The binder, an antibody Fv, covers an acidic face of its target, UPF0473 protein GXX53_01210 from a Tissierellia bacterium. Strands and loops there carry many aspartates and glutamates, with a few hydrophobic side chains between them and part of a helix to one side. The structures, and every effect on binding stated here, come from structure prediction and not from laboratory measurement.

Target sequence: MRDKIVLLDEMGNEVEFEVVMKFGLDDSDYAVLLPVDDLENEMFLRFEIDENGKPILVPLDEYDKEYEVVKETYEEFKRERLQ
Starting design: VH: EVQLQQSGAELVKPGASVKLSCTASGFTHTLSPSHWVKQRPEQGLEWIGRINLRTGTKKYDPKFQGKATITADTSSNSAYLQLSSLTSEDTAVYYCSRNGLRYFMAYWGQGTLVTVSA VL: DIQMTQSPSSLSASLGGKVTITCKASQDVDNKLAWYQHKPGKGPRLLIHYASKLQPGIPSRFSGSGSGRDYSFSISNLEPEDIATYYCLQRGPPATFGGGTKLEIK

Here is the predicted structure of the unmutated complex.
Amino acid sequence: MRDKIVLLDEMGNEVEFEVVMKFGLDDSDYAVLLPVDDLENEMFLRFEIDENGKPILVPLDEYDKEYEVVKETYEEFKRERLQ
Amino acid sequence: EVQLQQSGAELVKPGASVKLSCTASGFTHTLSPSHWVKQRPEQGLEWIGRINLRTGTKKYDPKFQGKATITADTSSNSAYLQLSSLTSEDTAVYYCSRNGLRYFMAYWGQGTLVTVSA
Amino acid sequence: DIQMTQSPSSLSASLGGKVTITCKASQDVDNKLAWYQHKPGKGPRLLIHYASKLQPGIPSRFSGSGSGRDYSFSISNLEPEDIATYYCLQRGPPATFGGGTKLEIK
């Protein structure tokens, strides 16, 4: 059973997600989430600490190389699990 | 509540430059990409480019390379579009937008009319 | 750039009717496609993301479907407030809009 989390969208609406995977890469920690109403479109986020020391999740920019590296890493882990 | 407020209309001469602004409020976090979109009179929407507020990296449609420069000021949650060497083809309404959580442009400003006239 | 061919460029329909608009991409966009409504004097409004997922607060009479290169958008039970221009967008990079469809209600 996958863990679930709730994030707010930019409108303040609660959106529920399943946590597919978490992993570290270099000096950062990442999460792969699936919206509970869309199990086909993975989202990739970085764990960060806000100015008050509270953990937050920040969506990766799919136009950036970081997104591609994290997505490739996820796909590699996913293939290893299926083996 | 999220709002994107754009600067007022501009009337400018050919060959000049103009800098448009877009200030966001109501976001729980200021790091989502900021985009600019052009609409000429009686024409469709054209994506110009975007800036990642976290990294400062920029992407442009090749059509706007050399015409448009996108910048941002994270402390004021603002993005800017500079248009250079203005011609009549630059007469348009320019919209700013911000990504939503799901990677699509979900929040839009009201638009800024730029008129290039001799 | 990915080319987006949107059809038709304009159409007219009756209140309570249904219209369908299509977009064809020059290559597979993997459902990374959105539909926007645009009215004069306002910014565009996101209606549908990921080809078929309705944005919160958008009436269910708007719908989208498709995959690969071929996408469709429909409005059922047309209302006067639906008078607008509609655009598809593949989100890139770089992002590309379709040419738009101007909807009138007769």
């Amino acid at each position: 059973m996958r863990d679930k989390i709730v994030l707010l969208d930019e409108m303040g609406n609660e959106v529920e997600f399943e946590v597919v995977m978490k992993f570290g890469l270099d000096d950062s920690d990442y999460a792969v989430l699936l919206p509970v109403d869309d199990l086909e479109n993975e989202m990739f986020l970085r764990f960060e600490i806000d100015e008050n020391g509270k953990p937050i999740l920040v969506p990766l920019d799919e136009y950036d190389k970081e997104y591609e590296v994290v997505k490739e890493t996820y796909e590699e882990f996913k293939r290893e699990r299926l083996q | 509540e999220v709002q994107l407020q754009q600067s007022g209309a501009e009337l400018v001469k050919p060959g000049a430059s103009v800098k448009l602004s877009c200030t966001a409020s109501g976001f729980t976090h200021t790091l989502s990409p900021s985009h600019w979109v052009k609409q000429r009179p009686e024409q469709g929407l054209e994506w110009i480019g975007r800036i990642n507020l976290r990294t400062g990296t920029k992407k442009y449609d090749p059509k706007f390379q050399g015409k448009a420069t996108i910048t941002a000021d994270t402390s004021s949650n603002s993005a800017y579009l500079q248009l250079s060497s203005l011609t009549s083809e630059d007469t348009a309404v320019y919209y700013c937008s911000r990504n939503g959580l799901r990677y699509f442009m979900a929040y839009w400003g009201q638009g800024t009319l730029v008129t290039v006239s001799a | 750039d990915i080319q987006m061919t949107q059809s038709p460029s304009s159409l007219s329909a009756s209140l309570g009717g249904k219209v369908t608009i299509t977009c064809k991409a020059s290559q597979d966009v993997d459902n990374k496609l959105a539909w926007y409504q645009h009215k004069p004097g306002k910014g565009p409004r996101l209606l549908i993301h990921y080809a078929s997922k309705l944005q919160p607060g958008i009436p269910s009479r708007f719908s989208g479907s498709g995959s690969g290169r071929d996408y469709s958008f429909s409005i059922s039970n047309l209302e006067p407030e639906d008078i607008a221009t509609y655009y598809c967008l593949q989100r890139g990079p770089p992002a590309t809009f379709g040419g738009g469809t101007k909807l009138e209600i007769k």

The prefixes H: and L: mark the antibody's heavy and light chains, each numbered sequentially; residues without a prefix belong to the target. In the starting design, H:Leu101 lay against Asp9, Phe17 and Met43. Around it, H:Arg50 paired with Asp61, H:Arg54 with Glu48, H:Arg102 with Asp37 and L:Arg91 with Glu62. Each step below changed the template, meaning the best design so far.

### Step 1: L:30

The substitution was serine in place of L:Asp30, in the first light-chain loop. Predicted binding was about the same, and the template stayed as it was. Neither side chain made a lasting contact with the target. L:Lys32 gained a modelled salt bridge with Glu62, but without overall benefit. A position that faces no target residue probably has little influence.

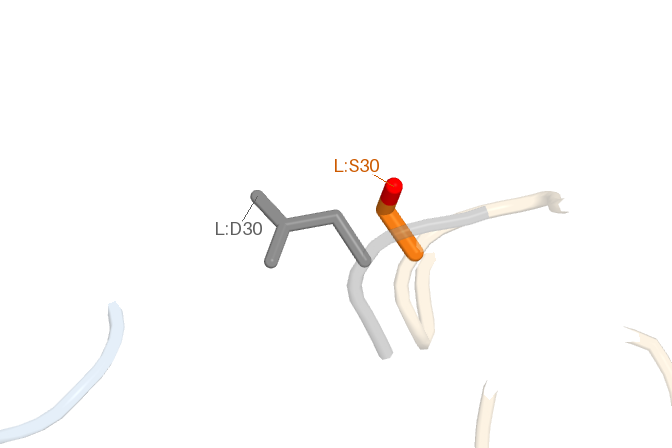
Serine (orange) in place of L:Asp30 (gray), with no target residue (these would be blue) close enough to be drawn. Each close-up shows one of several predicted models, with close polar atoms joined by dashes; only those that persist from model to model count as bonds in the text.

### Step 2: H:102, H:103 and L:56

Glycine in place of H:Arg102, methionine in place of H:Tyr103 and histidine in place of L:Pro56 were made together. Predicted binding was far weaker, so the template was kept. H:Arg102 had paired with Asp37 and rested on Pro35, while H:Tyr103 had touched Met43 and hydrogen-bonded through its side chain to the backbone of Phe44. L:Pro56 had no lasting contact. The new side chains could not be placed reliably. Losing the arginine's charge opposite Asp37 may have contributed, but the three effects cannot be separated.

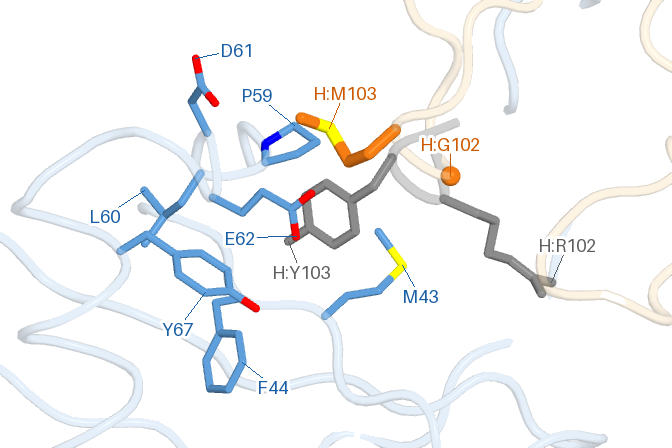
Glycine in place of H:Arg102 and methionine in place of H:Tyr103, near Met43, Phe44 and Asp61.

### Step 3: H:50, H:100 and L:93

This step combined phenylalanine in place of H:Arg50, arginine in place of H:Gly100 and isoleucine in place of L:Pro93. The set was expected to hurt binding, and the template did not change. H:Arg50 had formed a salt bridge with Asp61 and packed against Tyr63, which L:Pro93 also touched; H:Gly100 only grazed Glu10. The new contacts were too uncertain to read. Phenylalanine cannot pair with Asp61, a likely part of the loss, though the other two changes may share it.

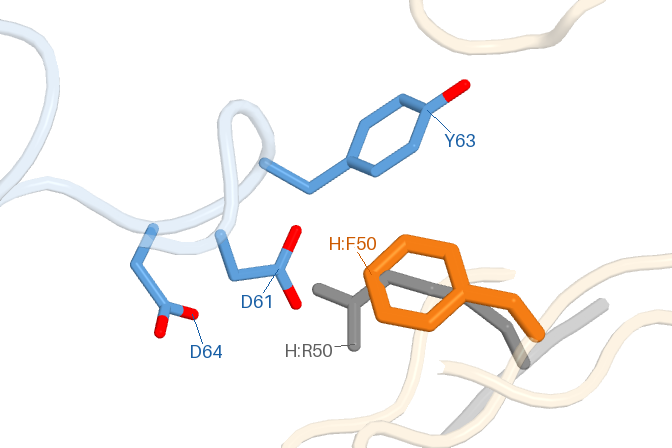
Phenylalanine in place of H:Arg50, near Asp61, Tyr63 and Asp64.

### Step 4: H:101

Arginine replaced H:Leu101, in the third heavy-chain loop. Predicted binding was far weaker, and the template remained. The leucine had packed on Asp9, Phe17 and Met43, and its backbone had hydrogen-bonded to Glu10; the arginine had no dependable placement. A long, charged side chain probably sits poorly beside Phe17 and Met43.

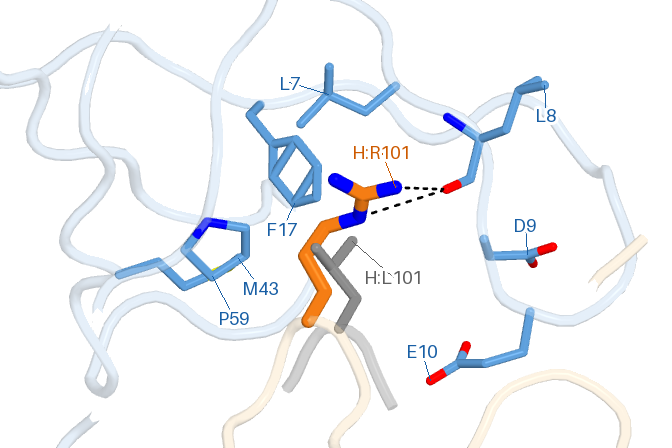
Arginine in place of H:Leu101, near Asp9, Phe17 and Met43.

### Step 5: H:103, L:50 and L:91

Phenylalanine in place of H:Tyr103, phenylalanine in place of L:Tyr50 and tyrosine in place of L:Arg91 were made together. Predicted binding was far stronger, and all three were carried into the template. H:Phe103 lost the earlier contacts with Met43 and Phe44. L:Phe50 kept Asn41 and added Glu40. L:Tyr91 gave up the salt bridge with Glu62 but kept its backbone hydrogen bond to Tyr63. Elsewhere, the side chain of H:Thr28 now hydrogen-bonded to the backbone of Glu10 and Gly12, and H:Arg54 packed on Val58. These contacts do not show which substitution mattered most.

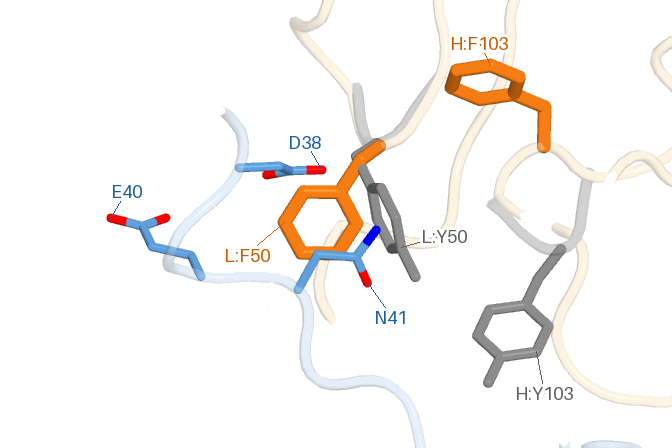
Phenylalanine in place of H:Tyr103 and of L:Tyr50, near Asp38, Glu40 and Asn41, with the earlier binder laid onto the new pose.

### Step 6: H:104, L:49 and L:94

The substitutions were isoleucine in place of H:Phe104, leucine in place of L:His49 and leucine in place of L:Pro94. Together they were expected to hurt badly, and the template was retained. H:Phe104 had packed on Tyr63; L:His49 lay at the margin of Asp38 and Asn41, and L:Pro94 at that of Tyr63. No trustworthy new contacts emerged. Loss of an aromatic partner for Tyr63 is one possible reason, unproven within a set of three.

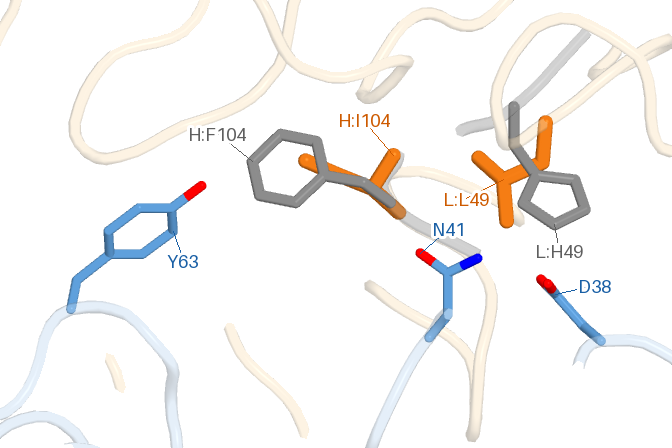
Isoleucine in place of H:Phe104 and leucine in place of L:His49, near Asp38, Asn41 and Tyr63.

### Step 7: L:91

Arginine in place of L:Tyr91 reversed one substitution from step 5. Predicted binding was far weaker, so the tyrosine stayed in the template. Tyrosine's recorded contact was a backbone hydrogen bond to Tyr63; the arginine's position was unclear. The contacts do not explain the result, since nearby Glu62 might have been thought to welcome a positive charge. Tested alone, the change does show that the model preferred tyrosine here.

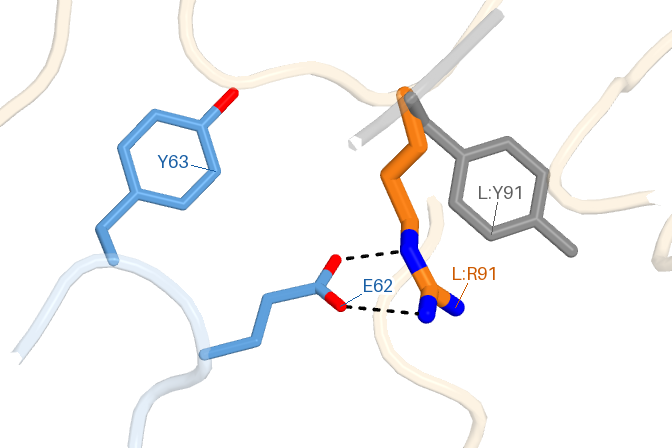
Arginine in place of L:Tyr91, near Glu62 and Tyr63.

### Step 8: H:54, L:32 and L:50

Here glycine took the place of H:Arg54, serine that of L:Lys32 and tyrosine that of L:Phe50. Predicted binding was far weaker, and none was adopted. H:Arg54 had paired with Glu48 and packed on Val58, and L:Lys32 had paired with Glu62 despite the like charge of Lys71 nearby; both replacements lost lasting contact. L:Tyr50 still packed on Glu40 and Asn41. Removing two positive charges from an acidic surface plausibly hurt, but their shares are unknown.

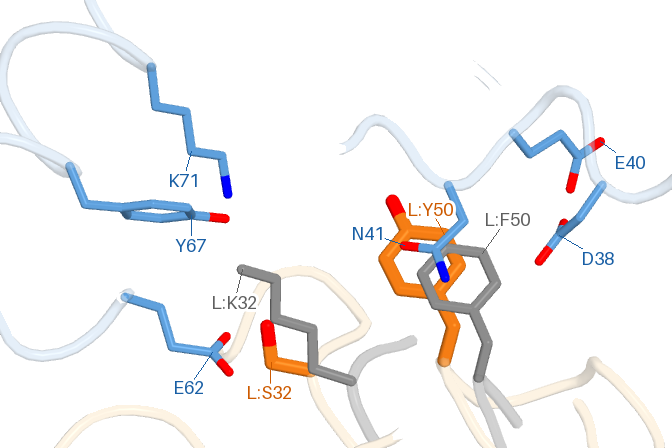
Tyrosine in place of L:Phe50 and serine in place of L:Lys32, near Glu40, Asn41 and Glu62.

### Step 9: H:28, H:102 and L:50

Isoleucine in place of H:Thr28, proline in place of H:Arg102 and valine in place of L:Phe50 formed one set. The set was expected to hurt severely, leaving the template unchanged. H:Thr28 had paired backbone to backbone with Glu10, hydrogen-bonded through its side chain to the backbone of Glu10 and Gly12, and touched Met11. H:Arg102 had paired with Asp37, and L:Phe50 had packed on Glu40 and Asn41. The new arrangement was unresolved. Proline cannot replace arginine's charge, one likely cost among several.

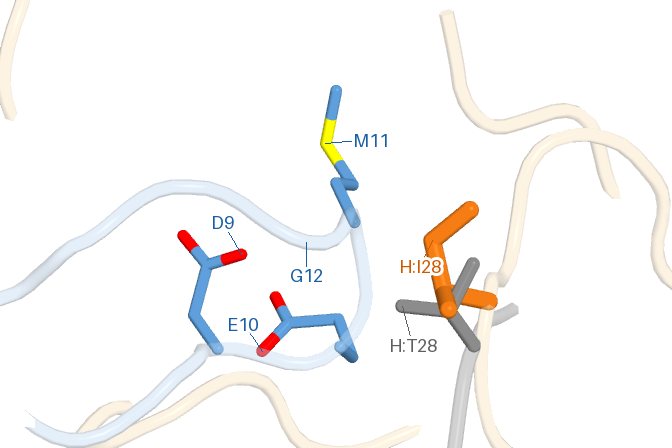
Isoleucine in place of H:Thr28, near Glu10, Met11 and Gly12.

### Step 10: H:28

Alanine was placed at H:Thr28 on its own. Predicted binding was about the same, and threonine stayed in the template. The side-chain hydrogen bonds and the contact with Met11 disappeared, while the backbone pairing with Glu10 survived. That pairing probably matters more than the threonine side chain.

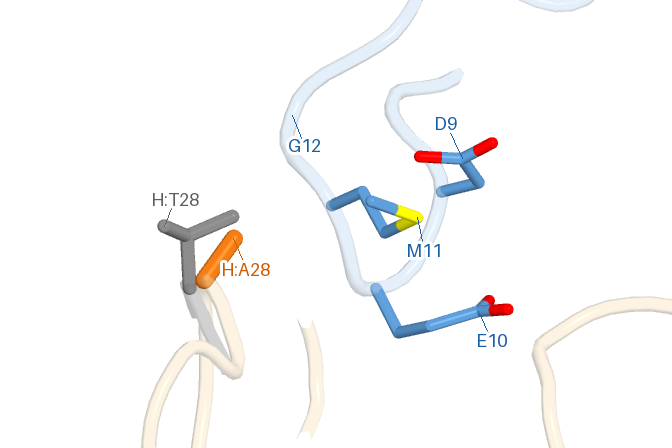
Alanine in place of H:Thr28, near Glu10, Met11 and Gly12.

### Step 11: H:28, H:101 and L:95

Tyrosine in place of H:Thr28, tyrosine in place of H:Leu101 and phenylalanine in place of L:Ala95 were combined. Predicted binding was far weaker, and the template was kept. Before the change, H:Thr28 bonded to Glu10 and Gly12, H:Leu101 packed on Asp9, Phe17 and Met43, and the backbone of L:Ala95 hydrogen-bonded to Tyr63. None of the replacements settled convincingly. All three are much larger, so crowding is a reasonable suspicion, but not one that can be assigned to a single position.

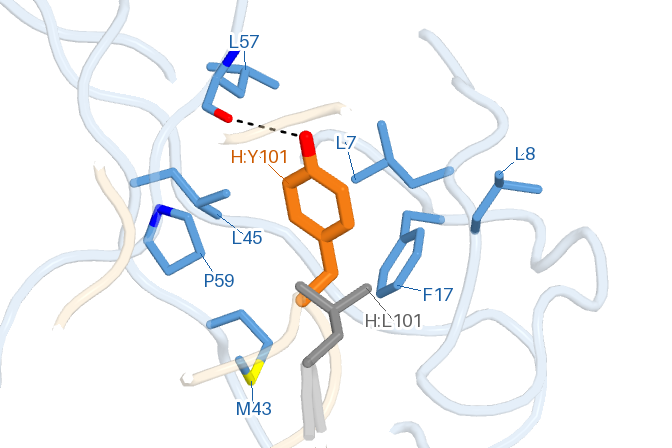
Tyrosine in place of H:Leu101, near Phe17, Met43 and Pro59.

### Step 12: H:28, H:54 and L:92

The set was proline in place of H:Thr28, lysine in place of H:Arg54 and alanine in place of L:Gly92. Predicted binding was weaker, and the template did not move. H:Lys54 kept both the salt bridge with Glu48 and the packing on Val58, and L:Ala92 grazed Tyr63 as glycine had. H:Pro28 packed on Glu10, as H:Val2 now did, but the hydrogen bonds of H:Thr28 were gone. Proline lacks the backbone N–H of other residues, which may account for the lost pairing; the set does not prove that this caused the decline.

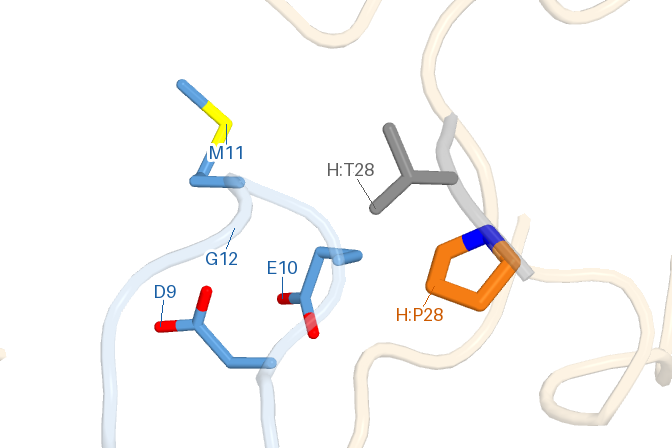
Proline in place of H:Thr28, near Glu10, Met11 and Gly12.

### Step 13: H:33, L:32 and L:50

Alanine in place of H:Pro33, arginine in place of L:Lys32 and tyrosine in place of L:Phe50 were introduced together. Predicted binding was about the same, so the template stood. H:Ala33 lost a marginal touch on Asp61, and L:Arg32 lost the salt bridge with Glu62 while remaining near Lys71. L:Tyr50 kept Glu40 and Asn41 and added a side-chain hydrogen bond to the backbone of Glu40. That polar gain may have offset the losses.

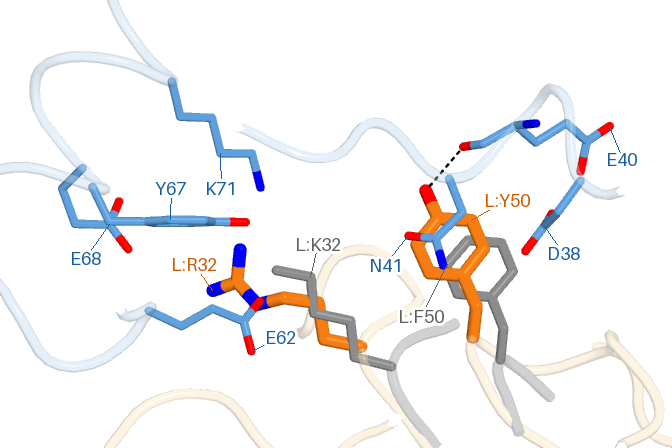
Arginine in place of L:Lys32 and tyrosine in place of L:Phe50, near Glu40, Glu62 and Lys71.

### Step 14: H:100

Phenylalanine replaced H:Gly100, beside the central leucine. Predicted binding was far weaker, and glycine was retained. Glycine had made only slight contact with Glu10, and phenylalanine found no reliable position. The likeliest problem is size.

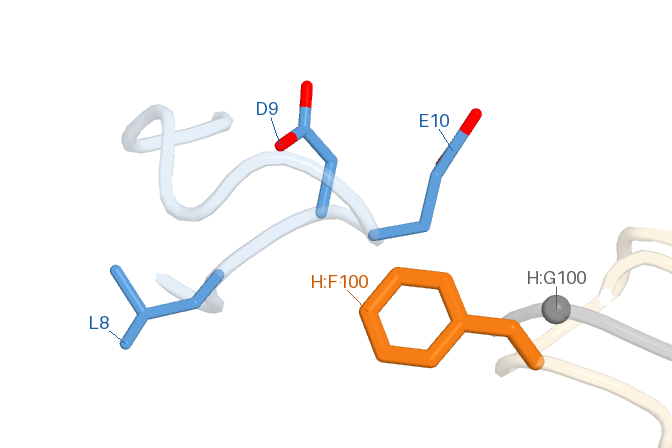
Phenylalanine in place of H:Gly100, near Leu8, Asp9 and Glu10.

### Step 15: H:55

Asparagine took the place of H:Thr55, in the second heavy-chain loop. Predicted binding was stronger, and asparagine entered the template. Threonine had only skimmed Asp64, whereas asparagine hydrogen-bonded to it, and neighbouring H:Asn52 gained a hydrogen bond to the same residue. A neutral polar amide probably suits this acidic partner.

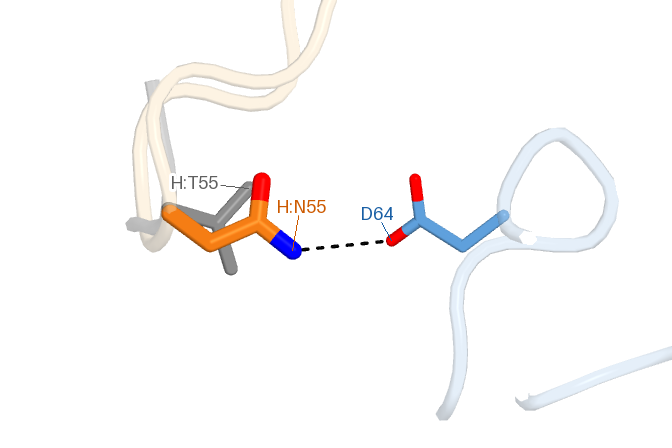
Asparagine in place of H:Thr55, near Asp64.

### Step 16: H:27, H:55 and L:31

Isoleucine in place of H:Phe27, aspartate in place of H:Asn55 and tryptophan in place of L:Asn31 were tried as a set. It was expected to hurt, and the template was unchanged. H:Ile27 had less contact with Glu10 than phenylalanine, and L:Trp31, like asparagine, had no lasting contact. H:Asp55 replaced a hydrogen bond to Asp64 with two like charges close together. That repulsion is a plausible cause, though not an isolated one. L:Lys32 gained a hydrogen bond to Tyr67.

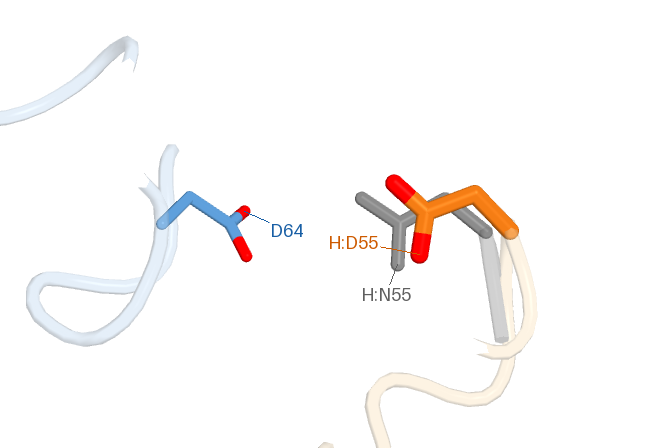
Aspartate in place of H:Asn55, near Asp64.

### Step 17: H:100

Serine was substituted for H:Gly100. Predicted binding was about the same, and the template kept glycine. Both residues touched Glu10 only lightly. Serine is probably small enough to be accommodated.

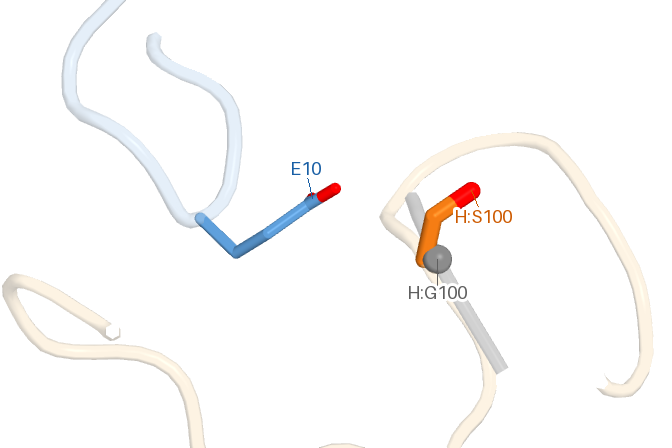
Serine in place of H:Gly100, near Glu10.

### Step 18: H:101, L:50 and L:92

The substitutions were isoleucine in place of H:Leu101, serine in place of L:Phe50 and asparagine in place of L:Gly92. Predicted binding was about the same, and none was adopted. H:Ile101 kept Asp9 and the backbone hydrogen bond to Glu10, exchanging Phe17 and Met43 for Pro59. L:Ser50 retained only a faint touch on Asn41, and L:Asn92 lost its backbone hydrogen bond to Tyr63. Isoleucine, also hydrophobic and similar in size, may largely stand in for leucine.

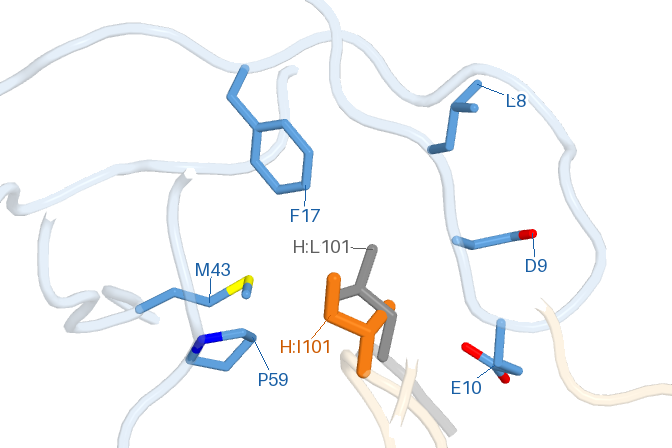
Isoleucine in place of H:Leu101, near Asp9, Phe17, Met43 and Pro59.

### The final template and what the target favors

The overall best was the template set at step 15: the starting design with H:Phe103, L:Phe50, L:Tyr91 and H:Asn55. Its predicted binding was far stronger than that of the starting design.

Final design: VH: EVQLQQSGAELVKPGASVKLSCTASGFTHTLSPSHWVKQRPEQGLEWIGRINLRNGTKKYDPKFQGKATITADTSSNSAYLQLSSLTSEDTAVYYCSRNGLRFFMAYWGQGTLVTVSA VL: DIQMTQSPSSLSASLGGKVTITCKASQDVDNKLAWYQHKPGKGPRLLIHFASKLQPGIPSRFSGSGSGRDYSFSISNLEPEDIATYYCLQYGPPATFGGGTKLEIK

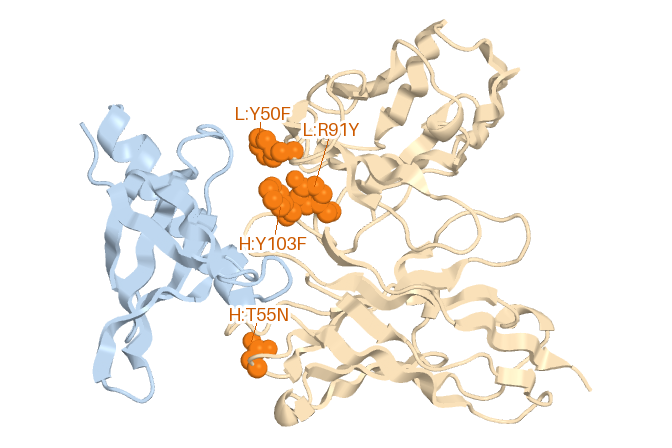
The whole final complex, with the target pale blue, the binder pale orange and the side chains that differ from the start as orange spheres.

The predictions favor a hydrophobic centre ringed by positive and neutral polar groups. At H:101, leucine is preferred and isoleucine seems tolerable; arginine is to be avoided, and tyrosine is doubtful. H:100 should stay small, as glycine or serine. H:28 appears to serve mainly through its backbone, so alanine suffices, while proline, isoleucine and tyrosine appeared only in weakened sets.

Facing the acidic residues, arginine is favored at H:50 for Asp61 and Asp64, and at H:102 for Asp37, though their replacements were never tested alone. H:54 should probably remain positive to meet Glu48; lysine kept those contacts. Asparagine suits H:55 opposite Asp64, where aspartate risks repulsion.

On the light chain, tyrosine is clearly preferred to arginine at L:91, a reminder that an acidic neighbour does not always call for a positive charge. L:32 probably benefits from lysine or arginine, and L:50 looks permissive. The main things to avoid are charge at the hydrophobic centre, bulk at H:100 and added negative charge near Asp64.